Designing a minibinder for a Dysosmobacter helix-turn-helix regulator

The target is a helix-turn-helix transcriptional regulator from Dysosmobacter.

Target sequence: MAYPTIDLAATGAHIRQLRLEQGYSVQDLQTYLGLEHPQAIYHWQHGRNLPSVDNLYALSKLWGVPMDKIIVEQAA

Starting binder sequence: SEEELKARIEELEAEVARLRAEAEGKQTPKQKRIARKLIRLAKQKKAEGQYRIAIGLLKLLITRFRQAIAQ

Structure prediction before any mutation:
């Protein structure tokens, strides 16, 4: 395997953990990111898909956490 | 455009100032700490030219102040 892969479930759990640790509701993140509906955030947290690069970058700036420290790599 | 983003920021900053004054005495210590952090961060992102991030931060501030006023 040429690249490491991302653990969607673990990344989603980490996104939820960071949100809660920093004191934000899902609605807070929805407002900050300019999302019309909260479903994308719930999908990220449940490991269904990743945030887009733009959304991940915005979360990185909100939390002061580098993007690559928000993602969780899948174990080999 | 950059001019449109700057104009939007000015509008949001005015609304944040108004709501911050209205939320005075209605926030918990934790809510105050988060609001101060977000205000500082919004100013930093505006100064760095990261206008879309600054707008997001200001919108978040507005939402949180409104929640504190309503609680």
């Amino acid at each position: 395997m040429a690249y490491p892969t991302i653990d969607l479930a673990a990344t989603g759990a980490h996104i939820r953990q960071l949100r809660l640790e920093q004191g934000y509701s899902v609605q807070d993140l929805q407002t900050y990111l300019g999302l019309e509906h909260p479903q994308a955030i719930y999908h990220w947290q449940h490991g269904r898909n990743l945030p887009s690069v733009d959304n991940l970058y915005a979360l990185s700036k909100l939390w002061g956490v580098p993007m690559d420290k928000i993602i969780v790599e899948q174990a080999a | 455009s950059e001019e449109e983003l700057k104009a939007r920021i000015e509008e949001l900053e005015a609304e944040v100032a108004r709501l911050r004054a209205e939320a005075e005495g209605k926030q918990t210590p934790k809510q105050k700490r988060i609001a101060r952090k977000l205000i500082r961060l919004a100013k930093q992102k505006k100064a760095e030219g990261q206008y879309r991030i600054a707008i997001g931060l200001l919108k978040l501030l507005i939402t949180r102040f409104r929640q504190a006023i309503a609680q």

Every structure and binding outcome described here comes from computation rather than from laboratory measurement.

The first design makes the substitution L60->R in the starting binder, our initial template, and computed binding goes down sharply. L60 sits on the binder's third helix and rests against the target's Y24, D28 and Y32. Arginine could in principle pair with D28, but the variant has no reliable bound structure. A likely reason is that a site lined by aromatic rings suits a nonpolar side chain better than a charged one.

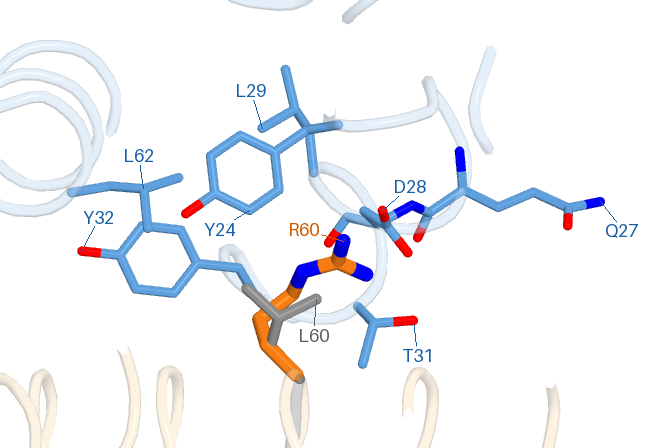
L60->R laid onto the template's pose near target Y24, D28 and Y32, with the old side chain in gray, the new one in orange and target residues in blue. Each close-up shows one of several predicted models, with close polar atoms joined by dashes; the discussion ignores those that don't recur across predictions.

L57->W, a turn earlier on the same helix, is predicted to diminish binding greatly. The template's leucine lies against target Y32, whereas the tryptophan design cannot be placed on the target with confidence. Both side chains are hydrophobic, so the bulk of the indole ring is the probable difficulty.

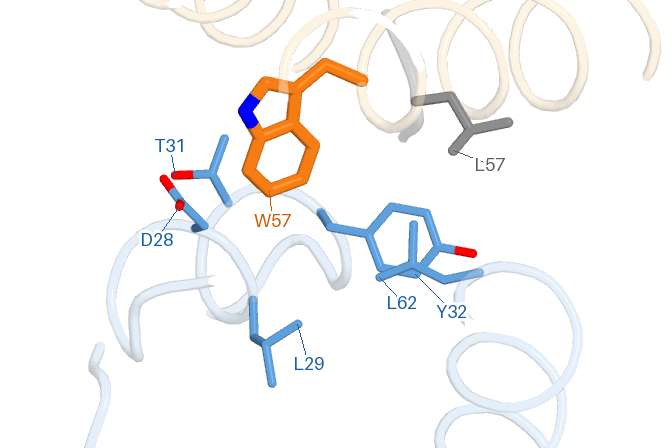
L57->W with target T31, Y32 and L62.

Back at binder position 60, L60->H brings a large drop in computed binding. With histidine replacing the leucine that meets target Y24, D28 and Y32, no dependable pose emerges. Histidine is shorter than arginine and usually neutral, so the two results together suggest that this site disfavors polar groups, charged or not. The template keeps L60.

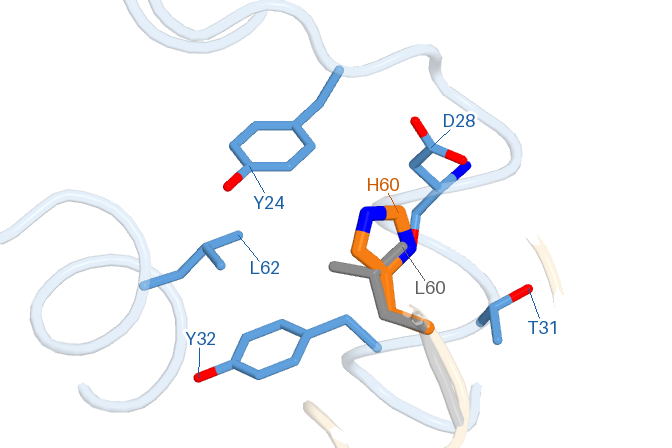
L60->H overlaid on the template's pose, beside target Y24, D28 and Y32.

With R64->D, computed binding falls steeply. R64, on the binder's third helix, forms a salt bridge with target D28 and a hydrogen bond to the backbone of target G23. Aspartate cannot donate that bond and would bring a negative charge toward D28, which plausibly explains why the design has no convincing bound arrangement.

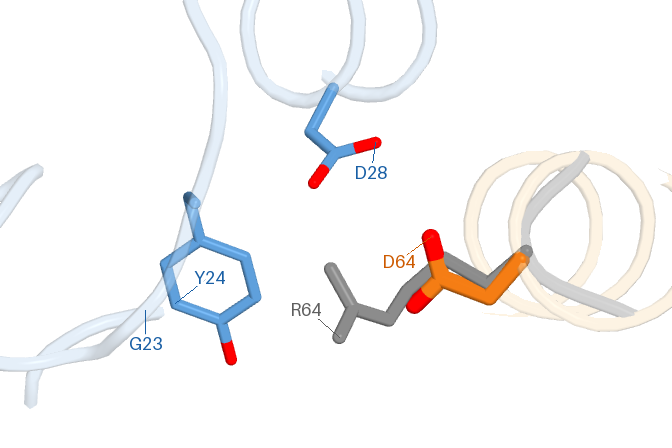
R64->D laid onto the template's pose, with target G23, Y24 and D28.

The substitution L57->V is predicted to boost binding greatly. Valine keeps the contact that leucine makes with target Y32, and the binder's I53, one turn away, gains a contact with target K61. The shorter side chain may let the third helix settle differently in this template, although the contacts change little for so large an effect. This design becomes the template.

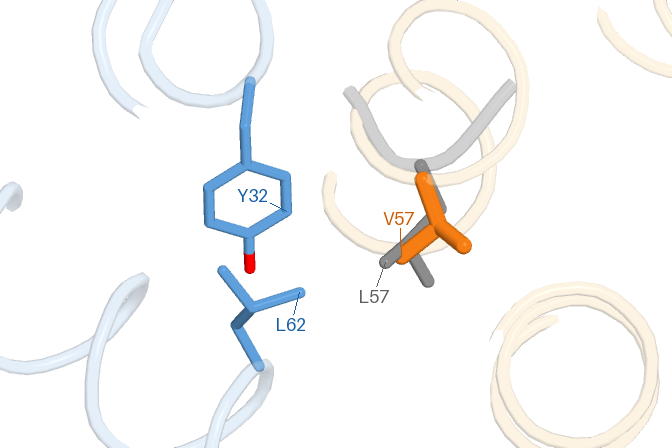
L57->V next to target Y32 and L62.

On the binder's second helix, L38->I sends computed binding far down. L38 leans on target Y24, and with isoleucine the binder's position becomes uncertain. The two residues are equal in size, but isoleucine branches right next to the backbone, so the fit against Y24 seems to depend on shape as well as hydrophobicity. Leucine stays.

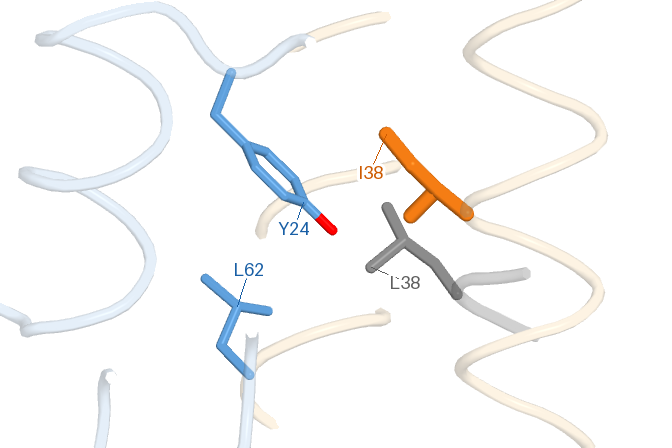
L38->I with target Y24 and L62.

Next comes I34->M, also on the second helix, and computed binding goes up. Isoleucine touches target G23, while the longer, more flexible methionine reaches target Y24 as well. Elsewhere, binder K37 gains a hydrogen bond to the backbone of target Q22, and binder L60 meets target T31. Binder Q50 trades its hydrogen bond with target Y57 for contact with target K61, and binder K45 no longer sits close to the like charge of K61. Methionine's sulfur and nonpolar chain suit aromatic rings, so the reach to Y24 probably contributes. M34 joins V57 in the template.

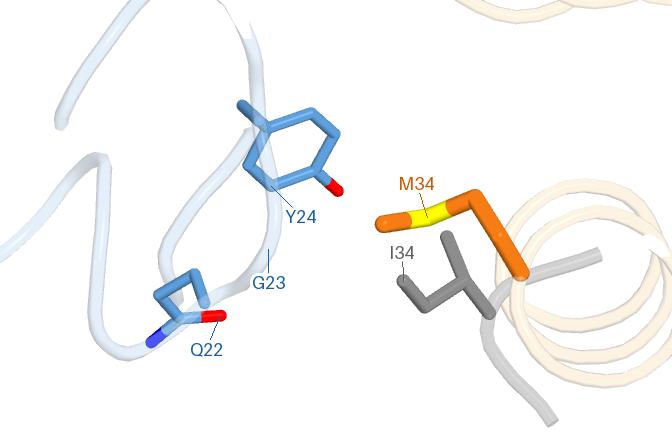
I34->M beside target Q22, G23 and Y24.

A large loss of predicted binding follows from I53->F. Early in the binder's third helix, I53 nestles against A58 and K61 on a target helix. The phenylalanine design yields no trustworthy complex, perhaps because a rigid ring needs more room than the surface over that small alanine offers. The substitution is dropped.

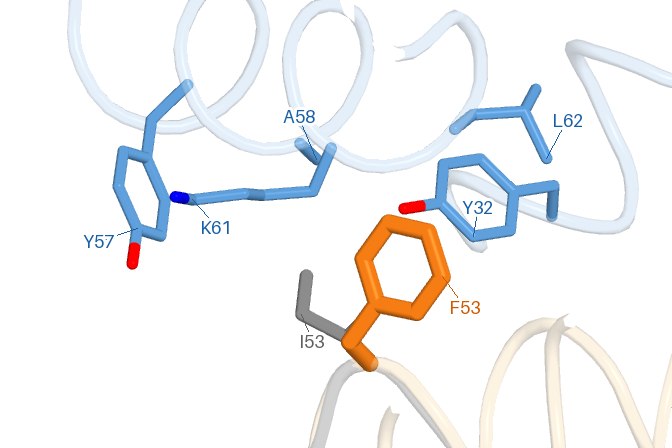
I53->F overlaid on the template's pose, near target Y57, A58 and K61.

Q50->G, in the loop between the binder's second and third helices, is predicted to diminish binding severely. Glutamine lies along target K61, but glycine makes no lasting contact. Binder K45 again sits near the positive K61, binder K37 loses its bond to the backbone of target Q22, and binder L60 leaves target T31. Removing the side chain may both cost a contact and loosen the loop that positions the helices.

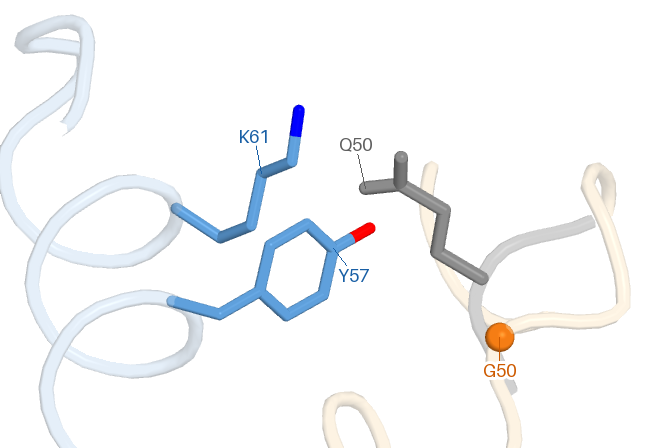
Q50->G with target Y57 and K61.

Restoring the original leucine with V57->L leaves computed binding about the same. Either residue contacts target Y32, and binder Q50 regains its hydrogen bond to target Y57. Valine's large earlier advantage does not reappear now that the binder carries M34, so it seems to depend on the surrounding sequence; the contacts do not show why. The template retains V57.

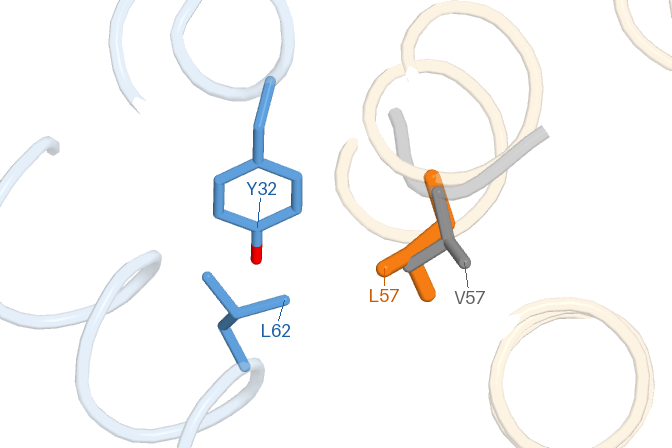
V57->L next to target Y32 and L62.

The design with T63->Y is predicted to boost binding. Threonine, late in the binder's third helix, only grazes target T31, whereas tyrosine lies against both Q27 and T31 of the target. Binder L60 shifts from target T31 to Y32. Binder K37 loses its bond to the backbone of target Q22, and binder K45 loses a contact with target K61. The larger side chain presumably covers enough of the target helix to outweigh these losses, and Y63 is carried forward.

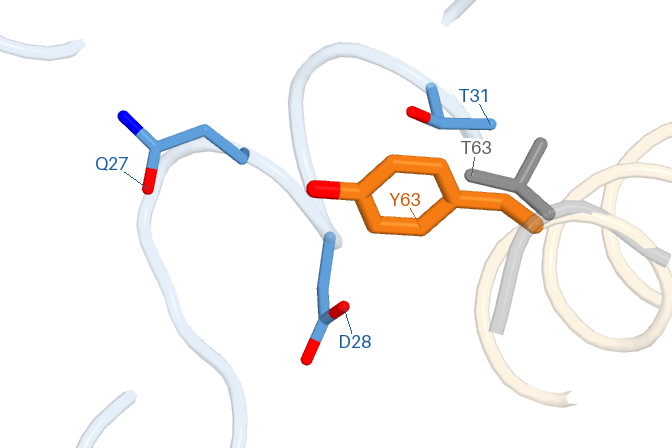
T63->Y with target Q27, D28 and T31.

At the same position, Y63->K makes little difference to computed binding. Lysine still reaches target Q27 and T31 and adds a salt bridge with target D28. Meanwhile, binder L60 loses target Y32, and binder Q50 swaps contact with target K61 for a hydrogen bond to target Y57. Reach appears to matter more here than aromatic character, and the salt bridge brings no net gain. Y63 stays.

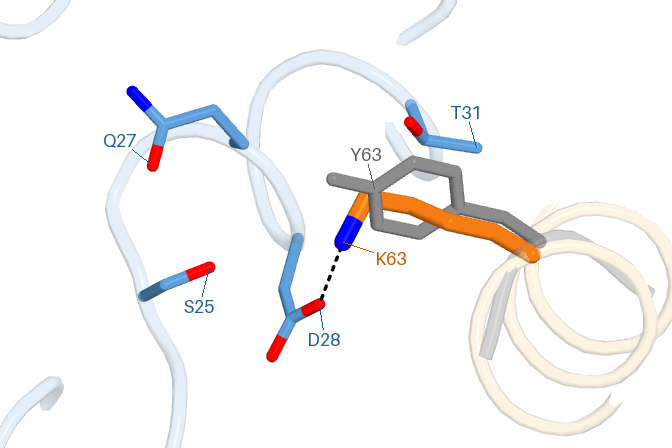
Y63->K among target S25, Q27, D28 and T31.

Computed binding goes down dramatically with G56->F. This glycine on the binder's third helix just brushes target Y32, and with phenylalanine there is no reliable docked structure. Although a glycine at an interface can look like a gap to fill, its lack of a side chain may be what lets the helices approach closely.

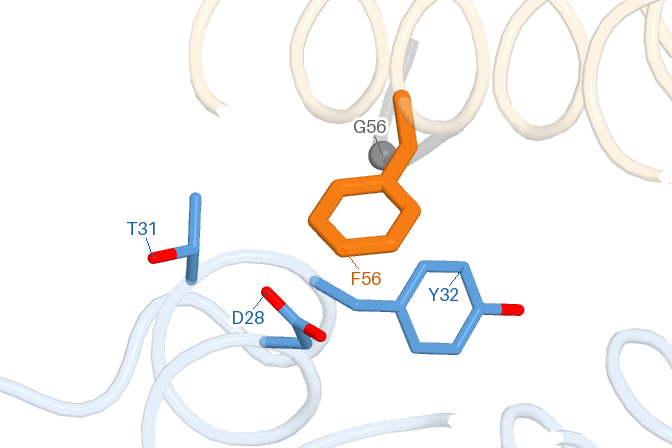
G56->F near target D28, T31 and Y32.

In the binder's loop, Q50->E leaves predicted binding essentially unchanged. Where glutamine rests against target K61, glutamate forms a salt bridge with it and a hydrogen bond to target Y57. However, binder K45 also ends up near K61. That repulsion, or the cost of stripping water from charged groups, may cancel the benefit. The template keeps Q50.

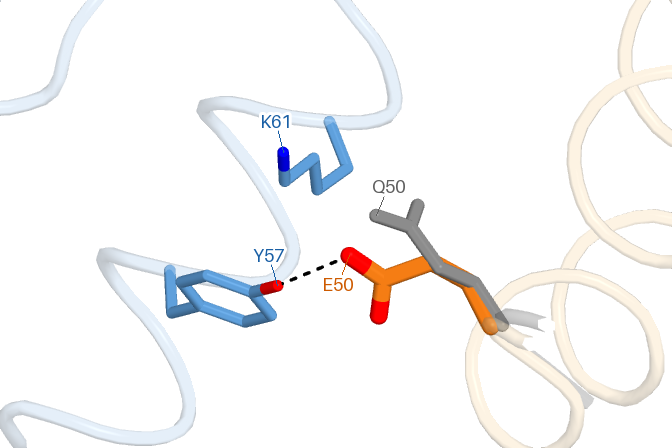
Q50->E with target Y57 and K61.

R64->N is predicted to diminish binding heavily. In this template the arginine still forms its salt bridge with target D28, and the asparagine design has no well-defined place on the target. Asparagine is neutral, so repulsion cannot account for both this result and the aspartate one. Losing arginine's reach and positive charge is an explanation that fits both.

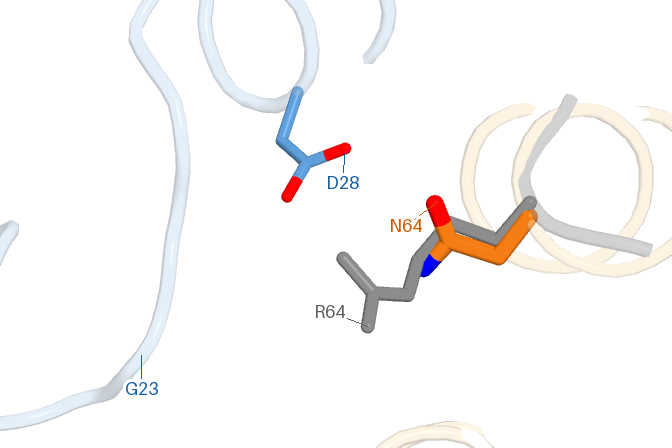
R64->N laid onto the template's pose, beside target G23 and D28.

With L38->W, computed binding goes down. Tryptophan keeps leucine's contact with target Y24 and even adds a hydrogen bond to it. But binder M34 loses target G23 and Y24, and binder L60 loses target Y32. The big ring seems to make its own contact at the expense of others, and it is not kept.

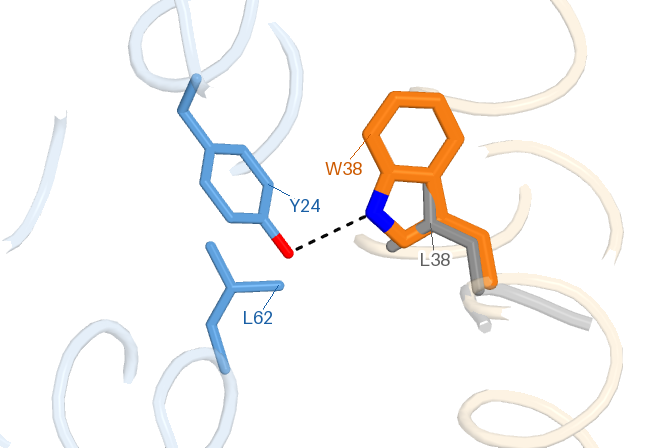
L38->W with target Y24 and L62.

The substitution M34->R lowers computed binding by a wide margin. Arginine stays against target G23 and hydrogen bonds to its backbone, but gives up methionine's contact with target Y24. Binder L38 also loses Y24, binder K37 loses its bond to target Q22, and binder K45 comes near the like charge of target K61. Binder Q50 switches from K61 to a hydrogen bond with target Y57, and binder R64 bonds to the backbone of G23. The new hydrogen bonds apparently cannot replace the nonpolar cover on Y24.

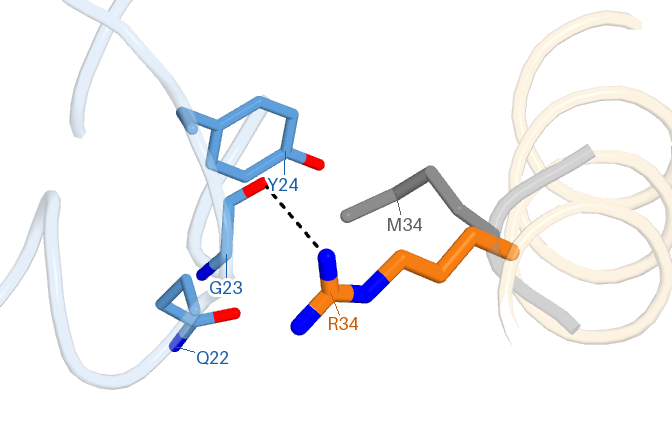
M34->R beside target Q22, G23 and Y24.

The best design overall carries I34->M + L57->V + T63->Y. It is predicted to bind far better than the starting binder, and its interface is modelled with confidence.

Final binder sequence: SEEELKARIEELEAEVARLRAEAEGKQTPKQKRMARKLIRLAKQKKAEGQYRIAIGVLKLLIYRFRQAIAQ

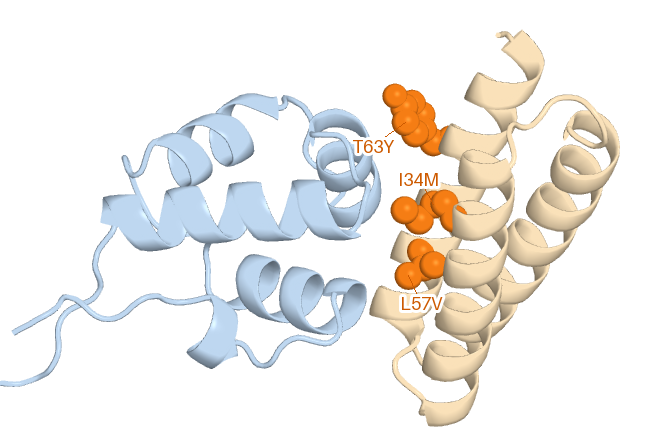
The whole final complex, with the target in pale blue, the binder in pale orange and the side chains that differ from the start as orange spheres.

For this target, the predictions favor a closely fitted nonpolar core. On the binder's second helix, that means a flexible methionine at 34 and a leucine at 38, both against target Y24. On the third helix, it means isoleucine at 53 against target Y57, A58 and K61, and leucine at 60 among target Y24, D28 and Y32. Binder position 57 suits a modest aliphatic residue against target Y32, with valine matching or beating leucine depending on context. Binder L41 on target L62 and binder K37 bonded to target Q22 also take part, though neither is varied here.

Around that core, the predictions favor arginine at binder position 64 to pair with target D28, a long side chain such as tyrosine or lysine at 63 to reach target Q27 and T31, and glutamine or glutamate at 50 to meet target K61. They disfavor bulky aromatics at binder positions 38, 53, 56 and 57, isoleucine at 38, arginine at 34, polar residues at 60, glycine at 50 and short polar residues at 64. An extra hydrogen bond or salt bridge is not enough to raise predicted binding, especially when it comes at the cost of nonpolar contact with the target's Y24 or Y32.